# Mutations in a minibinder against a nucleic acid-binding protein

The binder covered a helical surface of its target, a nucleic acid-binding protein, where alanine, valine and threonine side chains lay among charged residues and histidines.

Target sequence: MATTYDFPSDLLAGQEELHQVRAELSALLKRLPWSVEPLDGFSDDNGWRKVERPASPGWSADEQAEVEKLRQREHELAVFVTTHRYWSELAGPERVAARSELKHAHEVPPEETGGTS

Starting binder, 67 residues: MTPKELIKLMKERYKNGPKATQDMLNDLLEMPELSDIAEDELRDFALDVAMIAGDKAMERFVEEFFQ

Here is the predicted structure of the unmutated complex.
């Protein structure tokens, strides 16, 4: 029920987009090959030491651009959120608590929790 | 190293960096007790500061520190 801080709507939207960008980036990186550059796999089995590395097709130019775009957007949003003028309206001790609350705003609906499970 | 010592380290490391990083770190150091902040919240603050500074090495260090 309590809304300790009245975040401006652009700050809330920025934090929400940052969360989504981070989720997209995480999912994308998880599905991409282990190396950006194409690399031949190799196996060195000398009988006492076995070293294997699977071949990697690398990342396509489109995949590299998509990751770079998401990283750029993540950085822009993080800067926008952390440098928002709203923070200067709060006393120092309140700013720490407010920043923490903002990071969790997407998890806790402000007042309608009828579908909360 | 304590979480407060980490914040002081980052303050020195970024003293010529983005103003937002300095402001966030100073806010944390002005807290009477960092234990008022859950460790996962403090980790997230420190990670954000490092990311804004473009400091990949510190991002990794912070993740390891708060494991």
């Amino acid at each position: 029920m309590a809304t300790t801080y009245d975040f401006p709507s652009d700050l809330l939207a920025g934090q929400e987009e940052l969360h989504q960008v981070r989720a997209e980036l995480s999912a994308l990186l998880k599905r991409l090959p282990w190396s950006v550059e194409p690399l031949d796999g190799f196996s060195d089995d000398n009988g006492w030491r076995k070293v294997e590395r699977p071949a990697s097709p690398g990342w396509s130019a489109d995949e590299q651009a998509e990751v770079e775009k998401l990283r750029q957007r993540e950085h822009e949003l993080a800067v926008f959120v952390t440098t928002h003028r709203y923070w200067s309206e709060l006393a120092g001790p309140e700013r720490v608590a407010a920043r923490s609350e903002l990071k969790h705003a997407h998890e806790v609906p402000p007042e309608e929790t009828g579908g909360t499970s | 190293m304590t979480p407060k010592e980490l914040i002081k380290l980052m303050k020195e490391r970024y003293k010529n960096g983005p103003k937002a990083t300095q402001d966030m770190l100073n806010d944390l150091l002005e807290m009477p007790e960092l234990s008022d902040i859950a460790e996962d919240e403090l980790r997230d603050f420190a990670l954000d500061v490092a990311m804004i500074a473009g400091d990949k090495a510190m991002e990794r260090f912070v993740e390891e520190f708060f494991q």

All structures and outcomes here were computed, and none was tested in the laboratory. Each round mutated the best design so far and was compared with it. Mutations always refer to the binder, and their contact partners to the target.

## Helix 3 and its neighbours

Round 1 introduced p.Met51Leu in helix 3. The starting design had no reliable placement on the target, so Met51 had no assignable contacts. The variant came out ahead in the prediction and was kept. Leu51 rested against the target's Glu74, His75 and Ala78, suggesting that its compact hydrophobic side chain fitted there better than flexible methionine.

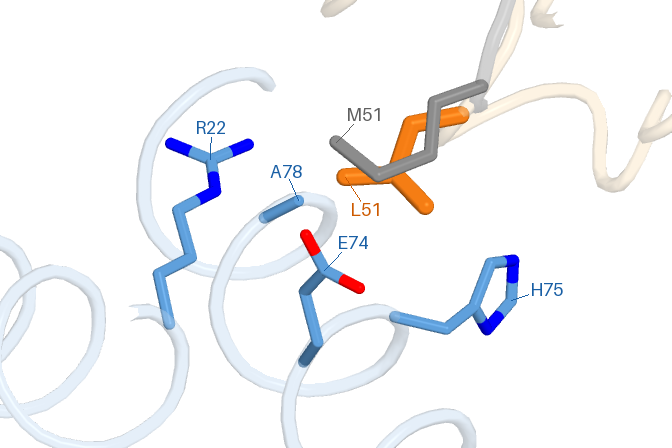
The p.Met51Leu site with target Arg22, Glu74, His75 and Ala78, showing the old side chain in gray, the new in orange and target residues in blue. Only one of the repeated predictions is pictured each time, with dashes for its possible hydrogen bonds; the text follows the consensus of the predictions, so the two can differ.

Round 2 combined p.Glu41Leu, p.Leu51Ala and p.Ile52Phe in helix 3. Glu41 had hydrogen-bonded to the target's Ser100 and His104, Leu51 had held its new contacts, and Ile52 had lain against Ala78, Val79 and Thr82. Predicted affinity was far lower, and the binder could no longer be placed with confidence. Lost hydrogen bonding, an undersized alanine or an oversized phenylalanine could each have contributed.

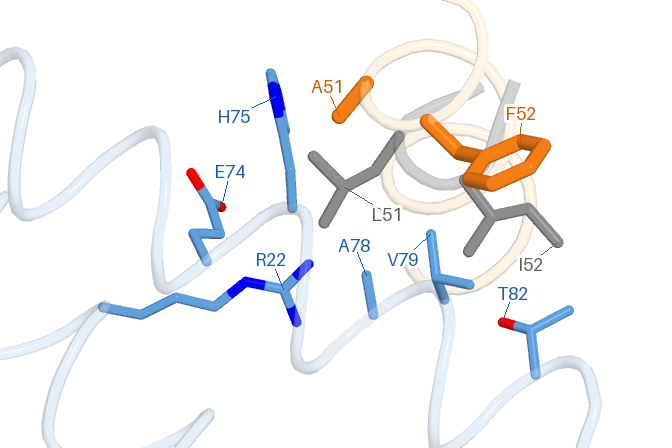
The p.Ile52Phe and p.Leu51Ala sites with target Arg22, Glu74, His75, Ala78, Val79 and Thr82.

Round 3 joined p.Leu28Met in helix 2 with p.Glu41Leu and p.Phe45Arg. Leu28 had touched the target's Val96, Glu41 had bonded to Ser100 and His104, and Phe45 had leaned on Arg99. This design fell far behind in the prediction, with no dependable binding position. Leucine again removed the hydrogen-bonding group at 41, and Arg45 may have been repelled by the target's Arg99.

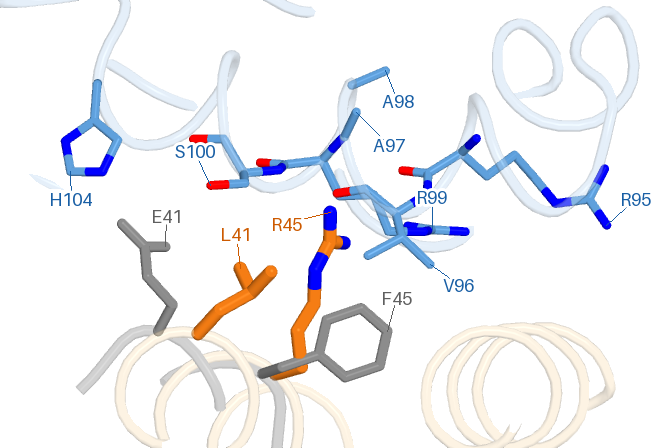
The p.Glu41Leu and p.Phe45Arg sites, overlaid on the earlier design's pose, with target residues including Val96, Arg99, Ser100 and His104.

Round 4 paired p.Phe45Gln, at the contact with target Arg99, with p.Gly54Glu, at a loop position lacking a steady partner. Predicted affinity rose, and both were carried forward. Gln45 hydrogen-bonded to the backbone of the target's Val96, and Glu54 lay against His75. The binder's Ile37 also gained packing on Val96, and its Glu41 on Ser100. An amide can bond to exposed backbone as a phenyl ring cannot, although either mutation might explain the gain.

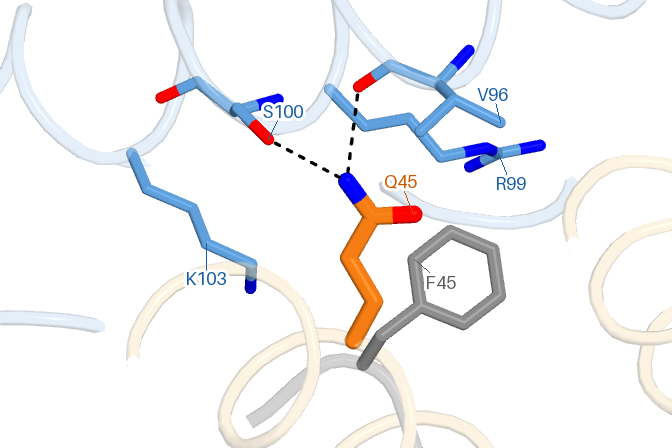
The p.Phe45Gln site with target Val96, Arg99, Ser100 and Lys103.

## Charged and polar contacts along the interface

Round 5 tested p.Leu51Glu with p.Glu59Tyr in helix 4. Leu51 had packed against the target's Glu74 and Ala78, while Glu59 had formed a salt bridge with Arg71. The pair came out behind in the prediction. Glu51 kept the packing and bridged to the target's Arg22, but brought its negative charge close to Glu74, and Tyr59 found no lasting contact. Repulsion and the lost bridge probably outweighed the new one.

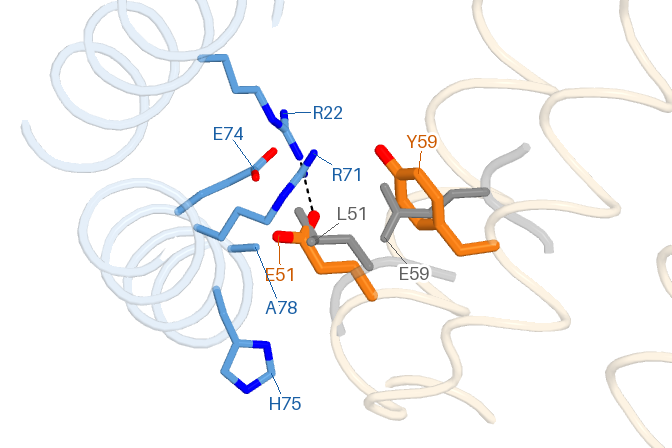
The p.Leu51Glu and p.Glu59Tyr sites with target Arg22, Arg71, Glu74, His75 and Ala78.

In round 6, p.Asp44Asn and p.Gln45Asp altered adjacent helix 3 residues. Asp44 had rested on the target's Lys103, and Gln45 had bonded to the Val96 backbone. Predicted affinity dropped. Asn44 still touched Lys103, while Asp45 exchanged the backbone bond for a salt bridge to that lysine. Aspartate cannot donate a hydrogen bond as glutamine does, which may have mattered, as may the charge lost at 44.

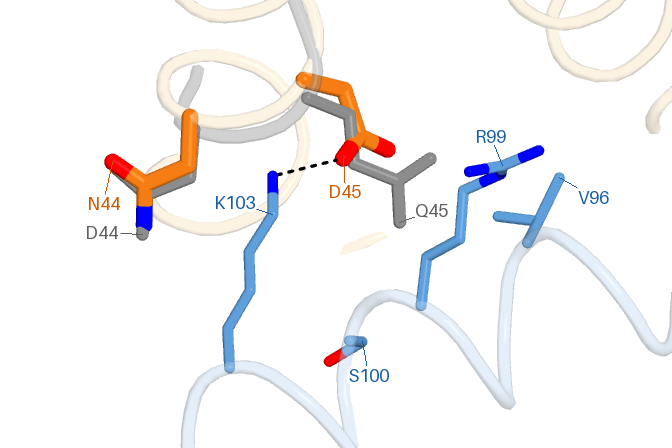
The p.Gln45Asp and p.Asp44Asn sites with target Val96, Arg99, Ser100 and Lys103.

Round 7 brought together p.Ile37Phe, p.Glu41Arg and p.Asp44Asn. Ile37, in a loop, had touched the target's Val96, Glu41 had bonded to and packed against Ser100 and His104, and Asp44 had met Lys103. The prediction put this variant far behind. Phe37 lost steady contact, Arg41 retained Ser100 but not His104, and Asn44 stayed on Lys103. Making the binder more positive beside a target lysine probably compounded those losses.

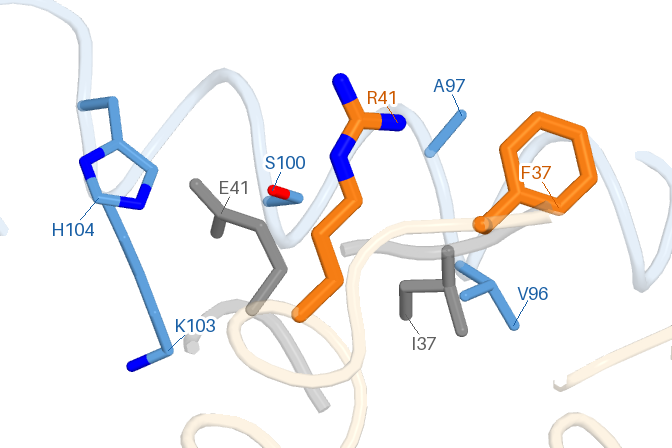
The p.Glu41Arg and p.Ile37Phe sites with target Val96, Ala97, Ser100, Lys103 and His104.

Round 8 comprised p.Glu41Arg, p.Leu51Tyr, p.Ile52Met and p.Glu59Lys. On the target, Glu41 had engaged Ser100 and His104, Leu51 had touched Glu74 and Ala78, and Glu59 had paired with Arg71. Ile52 had covered Ala78, Val79 and Thr82, with its backbone bonded to His75. Predicted affinity fell sharply, and no credible placement remained. Two charge reversals and reshaped hydrophobic contacts offered several inseparable explanations.

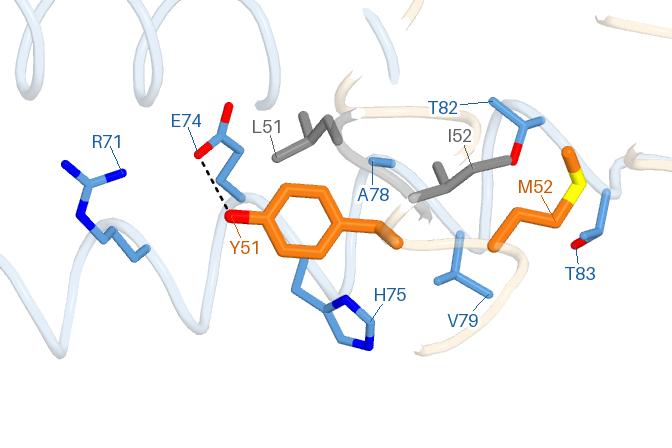
The p.Ile52Met and p.Leu51Tyr sites with target residues including Glu74, His75, Ala78, Val79 and Thr82.

Round 9 made the conservative mutations p.Asp48Glu and p.Ile52Leu in helix 3. Asp48 had bridged the target's Arg22 and Lys103, and Ile52 had contacted His75, Ala78, Val79 and Thr82. The result came out behind in the prediction. Leu52 preserved those contacts, but Glu48 paired only with Arg22, and the binder's Glu41 lost its packing on His104. The shorter acid may have been better placed to reach both positive charges.

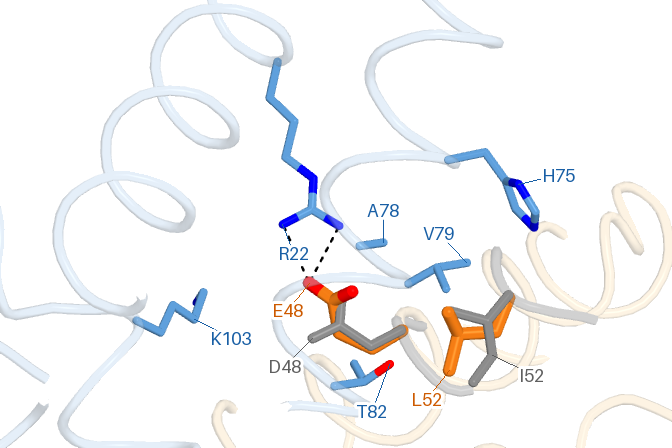
The p.Ile52Leu and p.Asp48Glu sites with target Arg22, His75, Ala78, Val79, Thr82 and Lys103.

## Helix 2 and the positions around the interface

Round 10 combined p.Asp27Lys in helix 2 with p.Leu51Ile. Asp27 had touched the target's Gly92 and Arg95, forming a salt bridge with the latter, and Leu51 had rested on Glu74 and Ala78. Predicted affinity was much lower, and the binder's position became uncertain. Lysine would be expected to repel Arg95, though isoleucine's different branching may also have fitted poorly.

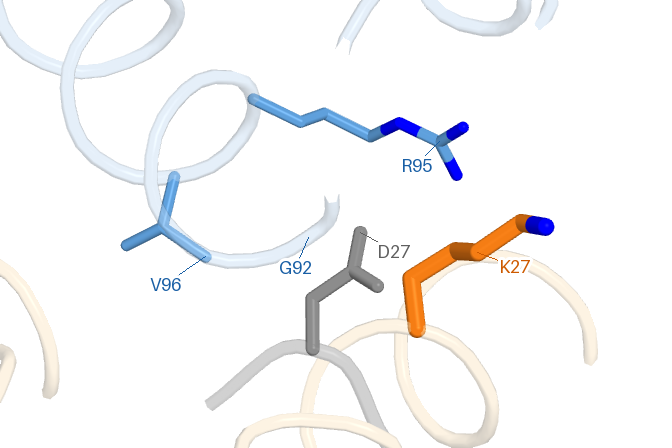
The p.Asp27Lys site with target Gly92, Arg95 and Val96.

Round 11 introduced p.Lys8Glu, p.Met24Leu and p.Ala46Leu, in helices 1, 2 and 3 respectively. Only Met24 had steadily touched the target, at Thr82 and Arg99. This set came out ahead in the prediction and was retained. Leu24 kept the same partners, while Glu8 and Leu46 had none. The contacts did not explain the gain, which might have reflected charge or packing within the binder.

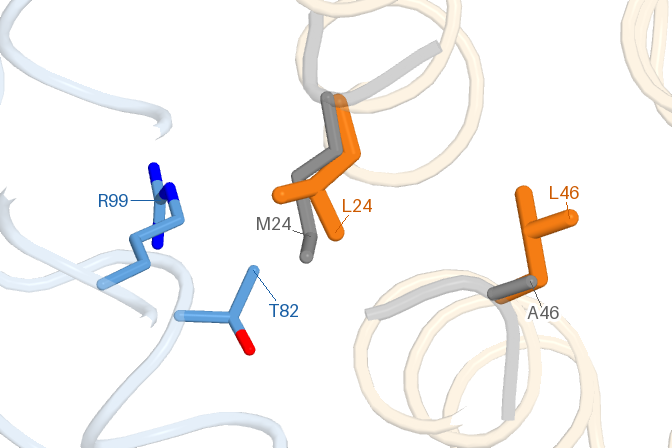
The p.Met24Leu and p.Ala46Leu sites with target Thr82 and Arg99.

Round 12 tested p.Leu9Met in helix 1 and p.Lys56Pro in helix 4. Leu9 had no regular partner, whereas Lys56 sat near the like charge of the target's Arg71. Predicted affinity was essentially unchanged, and neither mutation was kept. Met9 stayed off the interface and Pro56 only grazed Arg71, so removing the apparent repulsion brought no evident benefit in this pairing.

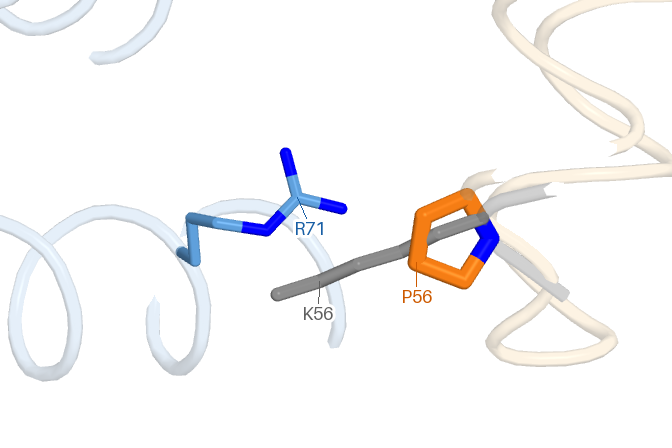
The p.Lys56Pro site with target Arg71.

## Helix 3 and the binder's framework

Round 13 paired p.Glu41Asp with p.Leu47Gly. Glu41 had hydrogen-bonded to the target's Ser100 and His104 and packed on Ser100, while Leu47 had made no steady contact. Predicted affinity was higher, and both were adopted. Asp41 lay against both partners but bonded only to His104, and Gly47 remained out of contact. Elsewhere, the binder's Leu24 lost packing on Thr82, its Asp27 lost packing on Arg95, and its Glu59 neared the like charge of Glu74. The shorter acid may have fitted more snugly, but its effect was not isolated.

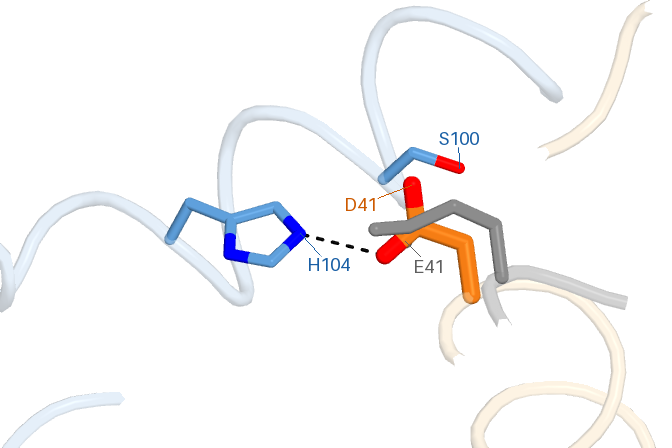
The p.Glu41Asp site with target Ser100 and His104.

Round 14 placed one mutation in each helix: p.Leu9Met, p.Thr21Ser, p.Val49Ala and p.Glu63Arg. None of the old residues had consistently touched the target. The design moved ahead in the prediction and became the best design so far. The new residues made no steady contacts either, but the binder's Leu24 regained the target's Thr82, perhaps through a small adjustment of the helices.

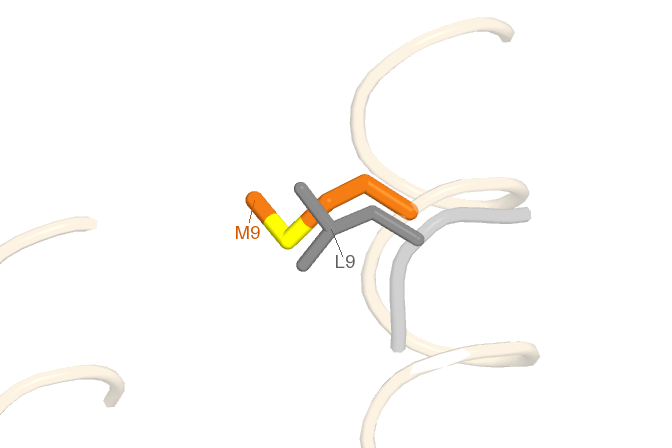
The p.Leu9Met site, with no target residue near enough to be drawn.

## The edges near target His75 and Thr83

Round 15 combined p.Glu54Phe and p.Glu59Val. Glu54 had only brushed the target's His75, and Glu59 had bridged to Arg71 while lying near Glu74. The variant came out far behind in the prediction and could not be reliably positioned. Replacing both acids with hydrophobic residues probably suited this polar edge poorly, and valine could not maintain the salt bridge.

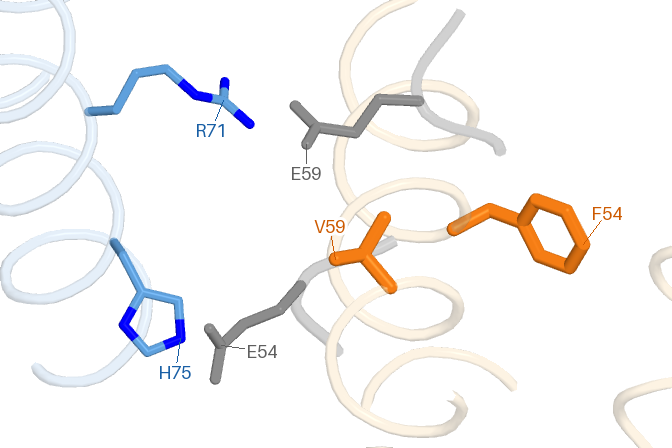
The p.Glu59Val and p.Glu54Phe sites, overlaid on the earlier design's pose, with target Arg71 and His75.

Round 16 tested p.Ala20Glu in helix 2 with p.Glu54His. Ala20 had lightly touched the target's Thr82 and Thr83, as Glu54 had His75. Predicted affinity declined. Yet Glu20 packed against Thr83, His54 both packed against and hydrogen-bonded to His75, and the binder's Lys56 came to rest on Arg71. These added contacts left the decline unexplained, although the last brought like charges together.

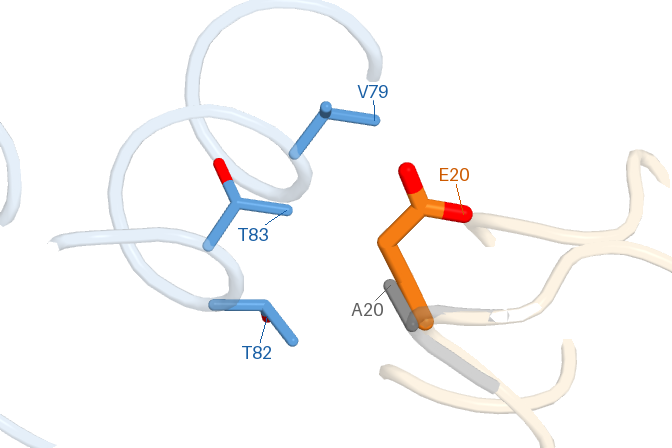
The p.Ala20Glu site with target Val79, Thr82 and Thr83.

## The complex and the target's preferences

The best design overall came from round 14 and carried the mutations of rounds 1, 4, 11, 13 and 14. It came out far ahead of the start in the prediction, with a confidently modelled interface.

Final binder: MTPKELIEMMKERYKNGPKASQDLLNDLLEMPELSDIAEDDLRDQLGDAALIAEDKAMERFVREFFQ

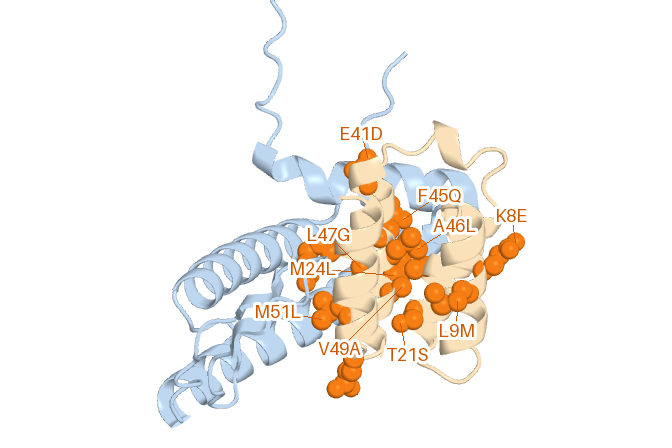
The final complex, with the target in pale blue, the binder in pale orange and side chains that differ from the start as orange spheres.

The predictions favored an interface centred on helix 3. Binder Leu51, the only mutation tested alone, packed against target Glu74, His75 and Ala78, and Ile52 covered Ala78, Val79 and Thr82. Further hydrophobic contacts came from binder Leu24 on target Thr82 and Arg99, and from binder Leu28, Met31 and Ile37 around target Val96.

Around these, the predictions favored well-placed acids: binder Asp27 at target Arg95, Asp48 between Arg22 and Lys103, Asp44 beside Lys103, Glu59 at Arg71, and Asp41 at Ser100 and His104. Binder Gln45 supplied a neutral amide that bonded to target Ser100 and the Val96 backbone.

The predictions disfavored designs with positive charge at binder positions 27, 41, 45 or 59, without an acid at 41, 44 or 59, or with replacements for Leu51, Ile52 or Glu54. All of these were tested only in combinations, so the individual penalties remained uncertain.